Student: The target is profilin from Rhizoctonia solani: MSYSWPDWANRIKSDAALHHAAIIGKPASPGATGGVWGATEGFTVTPDEEKKIDKAFKEQSLAEGVVLGGTKYMGRTFLQDNLLHGVRTSAPRSEATLVWALKTCYLVTVFDVPTTAQSVIPAVNNLVPYLGG

The starting antibody Fv is: VH: QVQLVQSGAEVKKPGSSVKVSCKASGGSSDDYLIHWVRQAPGQGLEWMGEIMPISGSTDYNQRFKGRVTITADESTSTAYMELSSLRSEDTAVYYCARQDLEKPGGAFDIWGQGTLVTVSS VL: DIVMTQTPLSLSVTPGQPASISCRSSQSLLDSYGNNRLHWYLQKPGQSPQLLIYEASNRFSGVPDRFSGSGSGTDFTLKISRVEAEDVGVYYCMQSFETPYTFGQGTKLEIK

Co-folded model of the target and the binder:
Amino acid sequence: MSYSWPDWANRIKSDAALHHAAIIGKPASPGATGGVWGATEGFTVTPDEEKKIDKAFKEQSLAEGVVLGGTKYMGRTFLQDNLLHGVRTSAPRSEATLVWALKTCYLVTVFDVPTTAQSVIPAVNNLVPYLGG
Amino acid sequence: QVQLVQSGAEVKKPGSSVKVSCKASGGSSDDYLIHWVRQAPGQGLEWMGEIMPISGSTDYNQRFKGRVTITADESTSTAYMELSSLRSEDTAVYYCARQDLEKPGGAFDIWGQGTLVTVSS
Amino acid sequence: DIVMTQTPLSLSVTPGQPASISCRSSQSLLDSYGNNRLHWYLQKPGQSPQLLIYEASNRFSGVPDRFSGSGSGTDFTLKISRVEAEDVGVYYCMQSFETPYTFGQGTKLEIK
Repeated sequence: MSYSWPDWANRIKSDAALHHAAIIGKPASPGATGGVWGATEGFTVTPDEEKKIDKAFKEQSLAEGVVLGGTKYMGRTFLQDNLLHGVRTSAPRSEATLVWALKTCYLVTVFDVPTTAQSVIPAVNNLVPYLGG
Repeated sequence: QVQLVQSGAEVKKPGSSVKVSCKASGGSSDDYLIHWVRQAPGQGLEWMGEIMPISGSTDYNQRFKGRVTITADESTSTAYMELSSLRSEDTAVYYCARQDLEKPGGAFDIWGQGTLVTVSS
Repeated sequence: DIVMTQTPLSLSVTPGQPASISCRSSQSLLDSYGNNRLHWYLQKPGQSPQLLIYEASNRFSGVPDRFSGSGSGTDFTLKISRVEAEDVGVYYCMQSFETPYTFGQGTKLEIK
């Protein structure tokens, strides 16, 4: 076991030039939380925020968006049903989140200019096989 | 050129609901928000909420305590605002307004003509 | 909620003279990109609001250059260098830094 979950969050942040990253376990039952397995320093995802992520993927619904570290992101689109793209409406077009639904966890990324979704997706996808996805 | 055209004026009784429509025409961008703003007679502007029509994602002013529901039909480029449990103080002109997510940085660049909703017994 | 305070609430100006309207926010509107999330609108009598200035200082398309905006953080100013009869109406500042978005009370501009 060469990496802890916090180490993975920091690796993802570095490789994709993110502001923050977190790895969140999927819940065992509807309405539960799986808990934050690891997160970059200063990034707190609350149980209520976890539930919104799970709801968005389970229902395939962007209606409520997601809240991450206290910041609301309006849902923009799902990519291939397993990748949520959200945007902060009070910012220019590039402050955003991408959230992957992997087999056992959610992978959360938060980024802003100059980092773009176009650069984040391939950088994170290179690491997904090592995270069980 | 984008225009926002709203549904006509309505007279409602207390306790009922109203649903105002806002049709966007003339635009080609999918990257925008529709906001709802109301103005009581002789008063200022009050933001009610927003929707991203392409996704249906919304955010609401909590002052309305779940009385407002904002929806969109992307196929007709129409957004809707429904206000329930109407009171006399809900008498106002209701505007829809557009925010282009590319520009101008969070401002509402296009406004509908407004819809007067009068609540009286 | 961010409170937006405008002063004055009413302004009477002789045609051709300058006018100045202040807007103060209860917290900074400067985002992490260096942009102020503060916008100015004019509502002419009987009309919908129209955008004048976005991000504190940028004139919207078609707005005459006699309109200018300035300020940063919590204190913002809209200036009209030479007031014309068509400038009559109510001026609002609005913040888009965080929801709920909020407006100032409005400043009514009249011609003497």

Tutor: The structures here are modeled, so every effect on binding is a prediction rather than a measurement.

Student: Numbering each chain sequentially and leaving target residues unprefixed, what comes of H:Ser57 to Ala with H:Thr58 to Pro? The serine hydrogen-bonds to the Leu62 and Gly75 backbones, the threonine to Ala63 and Lys72.

Tutor: The pair is predicted to weaken binding greatly, and no reliable pose emerges. Losing both hydroxyls and a backbone NH probably undoes those bonds.

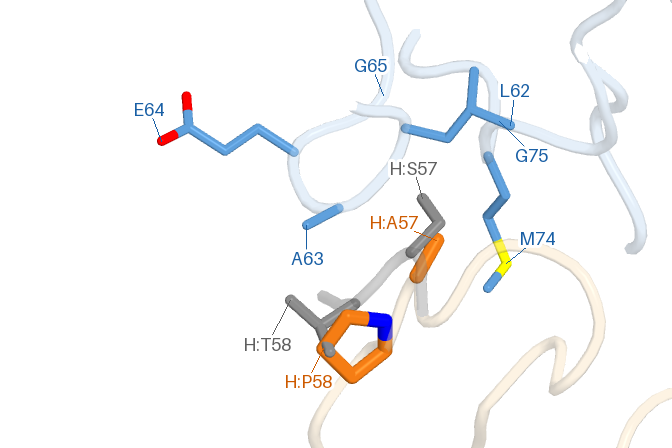
H:Ser57 to Ala and H:Thr58 to Pro near Leu62, Ala63 and Gly75, with old side chains gray, new ones orange and target residues blue. Throughout, dashed lines are the polar contacts of just the one model drawn; the description keeps to bonds found in a majority of the models.

Student: What about H:Met52 to Lys? The methionine rests against Met74 and Arg76.

Tutor: It is far inferior by the score, so the start remains the baseline. The pose is uncertain, but a positive charge beside Arg76 would plausibly be repelled.

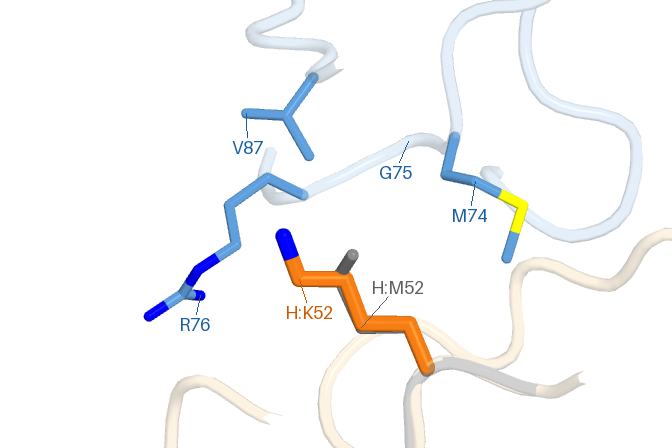
H:Met52 to Lys, overlaid on the baseline pose near Met74 and Arg76.

Student: Next come H:Ser57 to Trp and L:Tyr33 to Arg. The serine makes those backbone bonds, while the tyrosine lies against Pro92, Glu95, Asp112 and Val113.

Tutor: Together they are predicted to be beneficial and become the baseline. The tryptophan packs against Met74 and Thr89. The arginine keeps Pro92, forms a salt bridge with Asp112 and bonds to the Val113 backbone. The pose shifts, with H:Glu50 leaving Met74 and Thr89 to engage Arg93 alongside H:Gln99. Better charge pairing may explain the gain, but neither mutation is isolated.

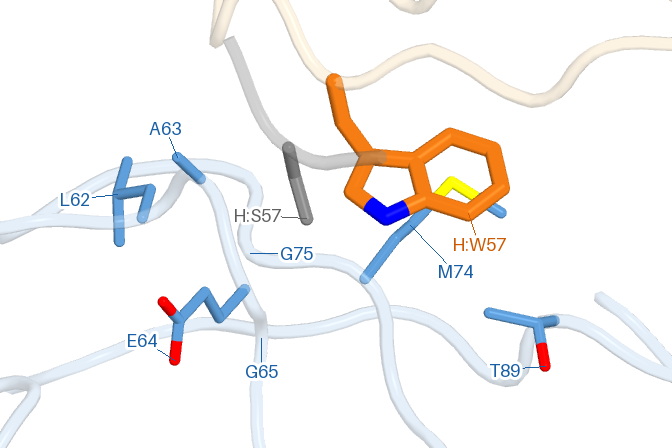
H:Ser57 to Trp near Met74, Gly75 and Thr89.

Student: And L:Arg37 to Ala, where the arginine now contacts Ala91 and Pro92?

Tutor: That is computed to be favorable and is carried forward. Alanine only grazes Ala91, so contacts don't explain the gain. Perhaps a long, charged side chain is costly beside these nonpolar loop residues.

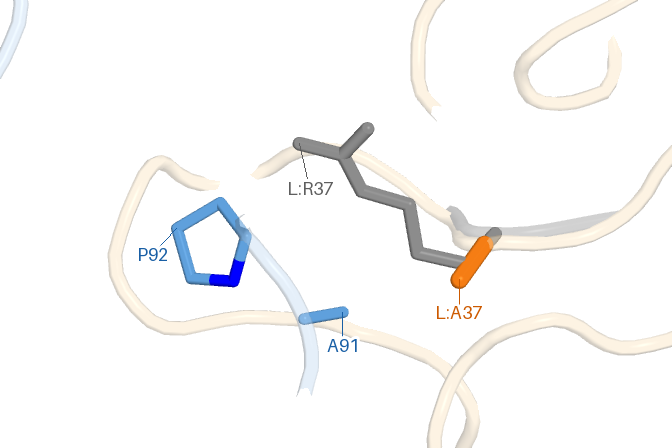
L:Arg37 to Ala beside Ala91 and Pro92.

Student: H:Glu50 has a salt bridge to Arg93, and L:Tyr101 a hydrogen bond. How do H:Glu50 to Val and L:Tyr101 to Phe fare?

Tutor: They are predicted to be strongly deleterious. In a shifted pose, valine makes no lasting contact, phenylalanine meets Thr89, and H:Gln99 and H:Leu101 also lose Arg93. Stripping polar partners from that charge is the likely cost.

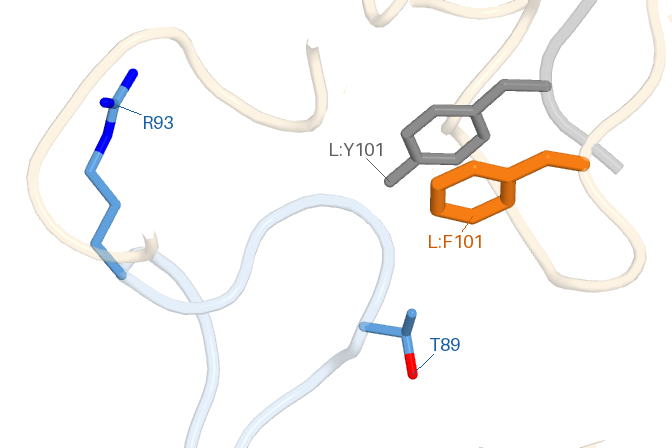
L:Tyr101 to Phe near Thr89 and Arg93.

Student: What does H:Ser55 to Thr do? The serine bonds to the Gly75 backbone and touches Arg76.

Tutor: It is computed to be highly unfavorable. Threonine packs against Leu62 and Arg76 but loses the Gly75 bond. Its extra methyl may keep the hydroxyl from reaching the backbone, and new light-chain contacts don't compensate.

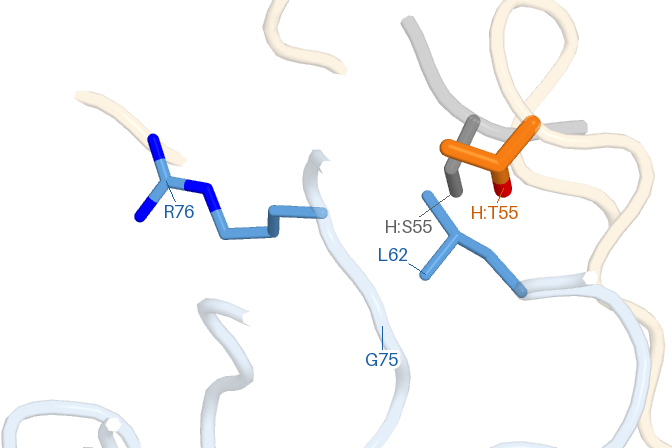
H:Ser55 to Thr among Leu62, Gly75 and Arg76.

Student: How about L:Ser96 to Leu, where the serine scarcely reaches Ala91?

Tutor: By the score it is inferior to the baseline. Leucine hardly reaches Ala91 either, and some packing appears elsewhere, so the contacts offer no clear explanation.

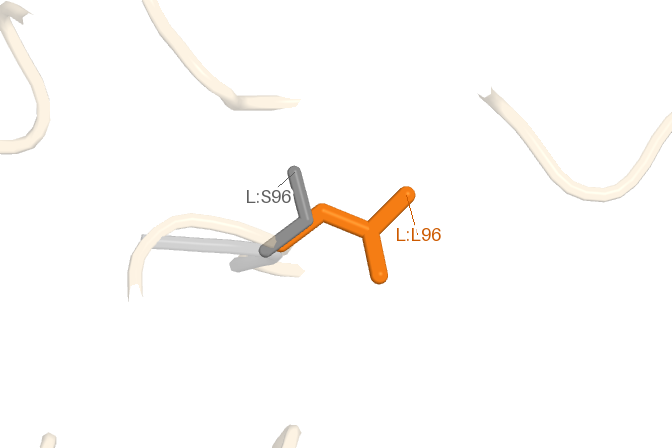
L:Ser96 to Leu, with no target residue close enough to draw.

Student: This round pairs H:Trp57 to Ser with L:Asp31 to Tyr. The tryptophan touches Met74 and Thr89, the aspartate Ala91 and Pro92.

Tutor: Binding is predicted to weaken, so neither stays. Serine recovers its backbone bonds and tyrosine keeps the aspartate's contacts, but the pose shifts and H:Glu50 and H:Gln99 release Arg93. That loss may outweigh the recovered bonds.

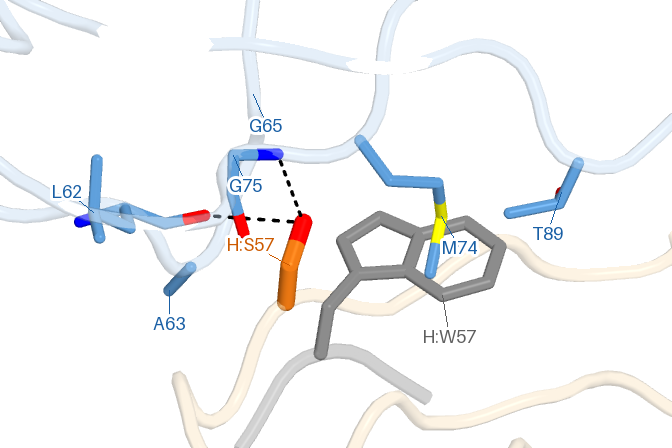
H:Trp57 to Ser near Leu62, Met74, Gly75 and Thr89.

Student: What of H:Glu50 to Lys with L:Asp31 to Gly? The glutamate pairs with Arg93, and the aspartate lies against Ala91 and Pro92.

Tutor: The combination is far inferior by the score, with no trustworthy pose. Lysine may repel Arg93, though glycine could also contribute by removing packing.

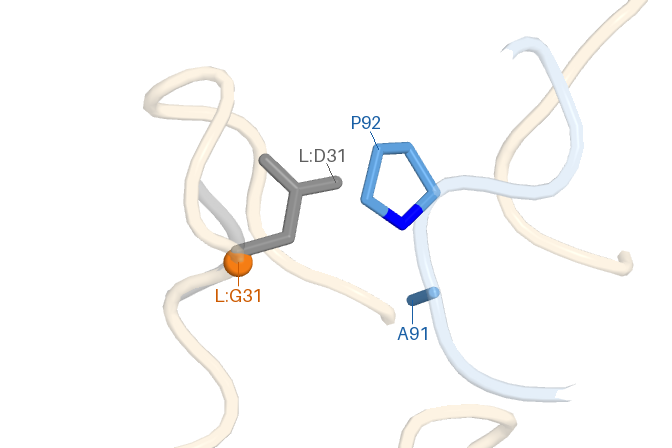
L:Asp31 to Gly, overlaid on the baseline pose beside Ala91 and Pro92.

Student: And H:Asp31 to Asn with L:Arg33 to Ser? The old residues form salt bridges with Arg76 and Asp112, respectively, and the arginine also touches Pro92.

Tutor: These are computed to be unfavorable. Asparagine still hydrogen-bonds to Arg76, and H:Asp30 takes over that salt bridge. Serine only brushes Pro92 and Asp112, while H:Gln99 loses Arg93. The shortened light-chain residue seems the likelier cause, though it isn't tested alone.

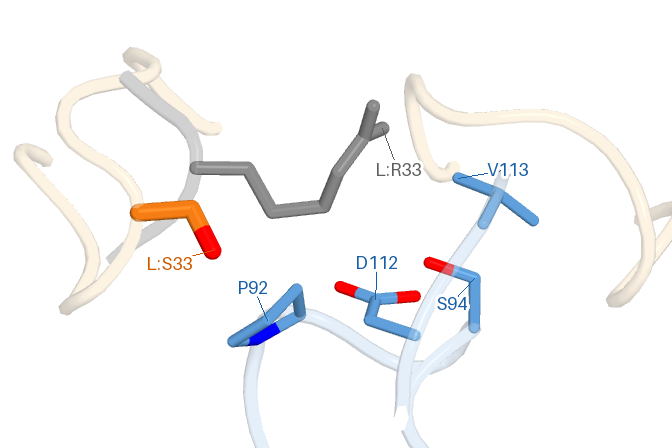
L:Arg33 to Ser near Pro92 and Asp112.

Student: What follows from H:Asp31 to Pro and H:Gln99 to Leu, replacing partners of Arg76 and Arg93?

Tutor: They are predicted to weaken binding sharply. Proline merely packs against Arg76, H:Ser55 loses its contact there, and leucine finds no stable partner. Nonpolar side chains presumably serve these arginines poorly, though the two effects can't be separated.

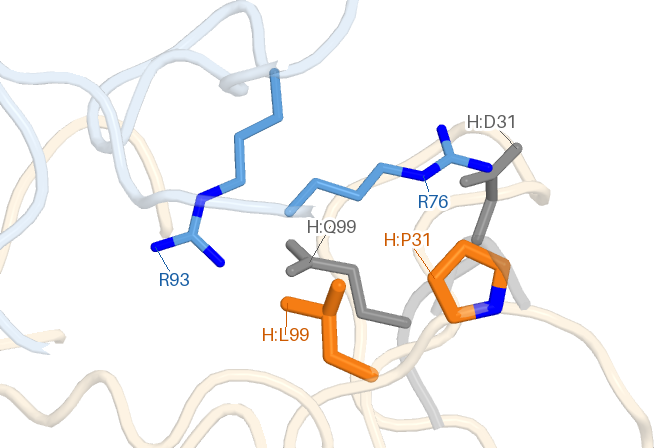
H:Asp31 to Pro and H:Gln99 to Leu with Arg76 and Arg93.

Student: Now take H:Trp57 to Ser with H:Gln99 to Asp. The tryptophan sits against Met74 and Thr89, and the glutamine hydrogen-bonds to Arg93.

Tutor: This pair is superior by the score and becomes the baseline. Aspartate forms a salt bridge with Arg93, serine regains the Leu62 and Gly75 backbones, and H:Glu50 returns from Arg93 to Met74 and Thr89. When the serine came with L:Asp31 to Tyr, Arg93 lost partners. Here the new aspartate plausibly lets both patches be satisfied at once.

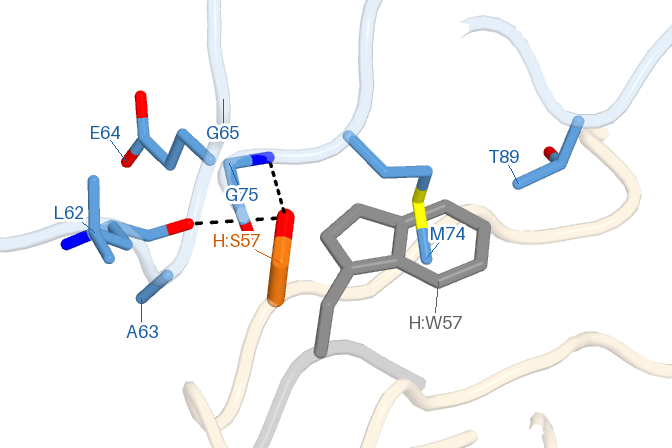
H:Trp57 to Ser beside Leu62, Met74, Gly75 and Thr89.

Student: What about H:Asp31 to Gly and H:Leu101 to Val? The aspartate pairs with Arg76, and the leucine leans on Arg93.

Tutor: They are predicted to be neutral, and the baseline stands. Both new residues make only glancing contact, while H:Glu50 adds packing against Thr89. The old contacts therefore look dispensable here.

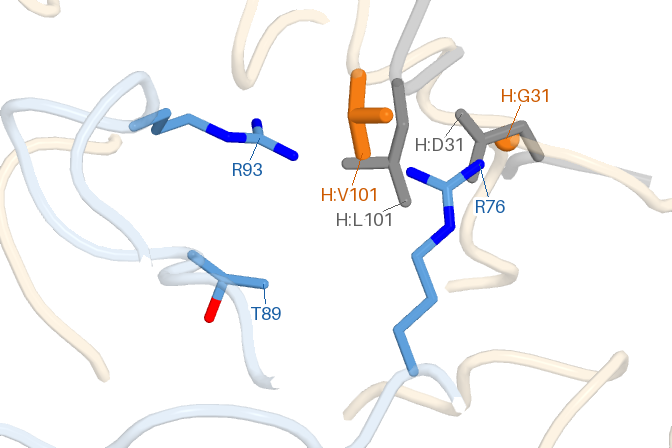
H:Leu101 to Val and H:Asp31 to Gly near Arg76, Thr89 and Arg93.

Student: How does H:Ser57 to His compare? The serine bonds to Leu62 and Gly75 and touches Met74.

Tutor: It is computed to be very unfavorable. Histidine keeps only Met74, and H:Leu33 and H:Glu50 lose Thr89. It seems to give up serine's backbone bonds without supplying tryptophan's packing against Thr89.

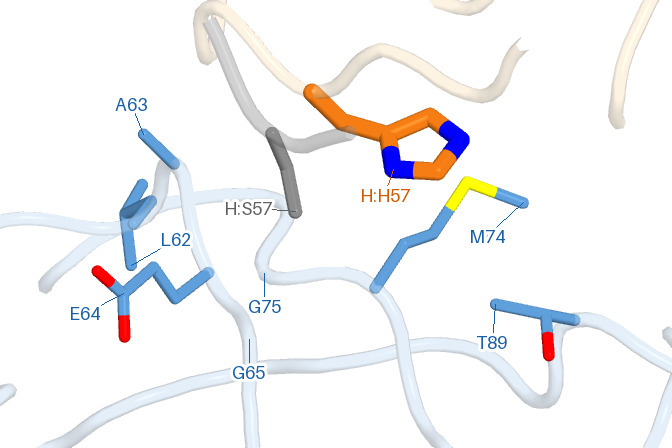
H:Ser57 to His near Leu62, Met74, Gly75 and Thr89.

Student: And L:Ser32 to Thr with L:Tyr101 to Gln? The serine skims Pro92, and the tyrosine now bonds to the Thr89 backbone.

Tutor: The result is about level by the score, and neither is kept. Threonine still skims Pro92, while glutamine has no consistent contact, suggesting that the tyrosine's bond adds little in this baseline.

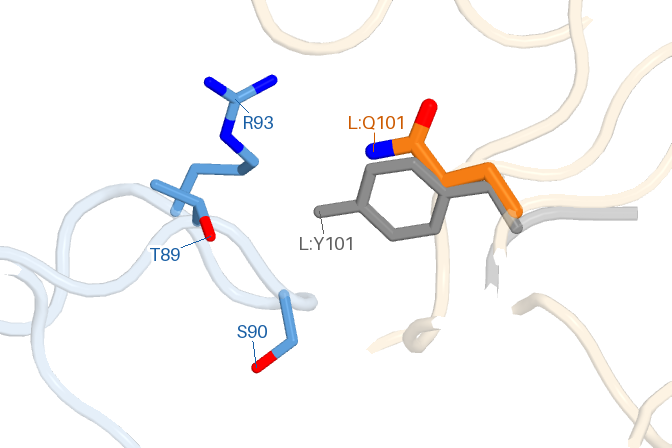
L:Tyr101 to Gln near Thr89, Ser90 and Arg93.

Student: What happens with H:Thr58 to Pro alone? The threonine bonds to the Ala63 backbone through both side chain and backbone, and its backbone also bonds to Lys72.

Tutor: The mutation is predicted to be severely deleterious. Proline has only faint contact with Ala63, Lys72 and Met74, and neighboring H:Ser57 loses Gly75. With neither a backbone NH nor a hydroxyl, proline probably cannot sustain this close pairing of chains.

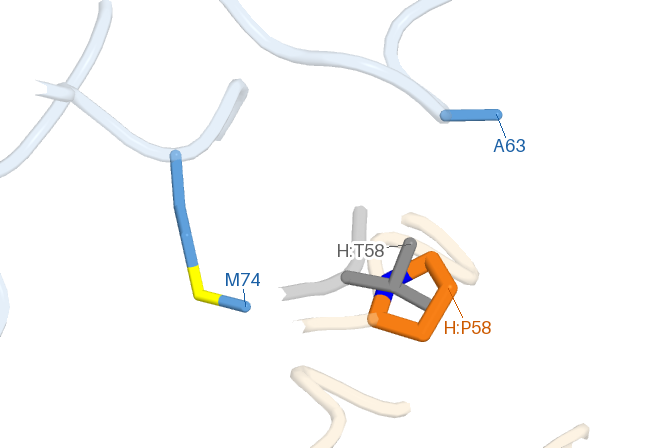
H:Thr58 to Pro beside Ala63 and Met74.

Student: Which design is best overall?

Tutor: The one carrying L:Tyr33 to Arg, L:Arg37 to Ala and H:Gln99 to Asp. It is far superior to the start by the score, with a confidently predicted interface: VH: QVQLVQSGAEVKKPGSSVKVSCKASGGSSDDYLIHWVRQAPGQGLEWMGEIMPISGSTDYNQRFKGRVTITADESTSTAYMELSSLRSEDTAVYYCARDDLEKPGGAFDIWGQGTLVTVSS VL: DIVMTQTPLSLSVTPGQPASISCRSSQSLLDSRGNNALHWYLQKPGQSPQLLIYEASNRFSGVPDRFSGSGSGTDFTLKISRVEAEDVGVYYCMQSFETPYTFGQGTKLEIK

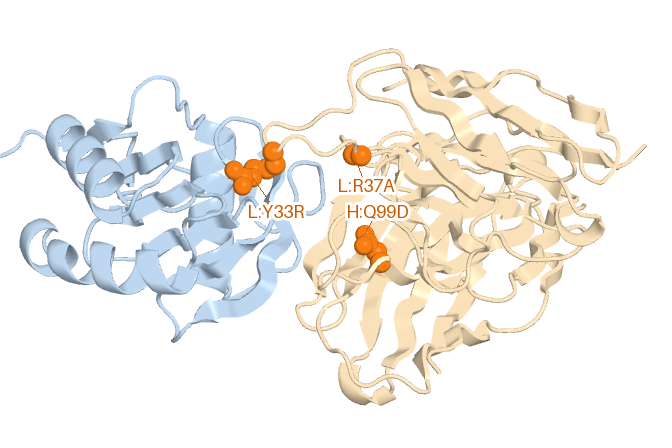
The whole final complex, with the target pale blue, the binder pale orange and side chains that differ from the start as orange spheres.

Student: So what does this target want from a binder?

Tutor: The predictions favor small hydroxyl residues along its backbone at Leu62, Ala63 and Gly75, namely H:Ser55, H:Ser57 and H:Thr58, with nonpolar H:Met52 against Met74 and Arg76. They favor an acidic partner for Arg93, here H:Asp99, leaving H:Glu50 to meet Thr89. Near Ala91 and Pro92 they prefer small L:Ala37 and probably long L:Arg33, although its Asp112 salt bridge is absent from the final model.

They disfavor proline at H:58, threonine at H:55, histidine at H:57, lysine facing the target's arginines, and mutations that leave Arg93 without polar partners.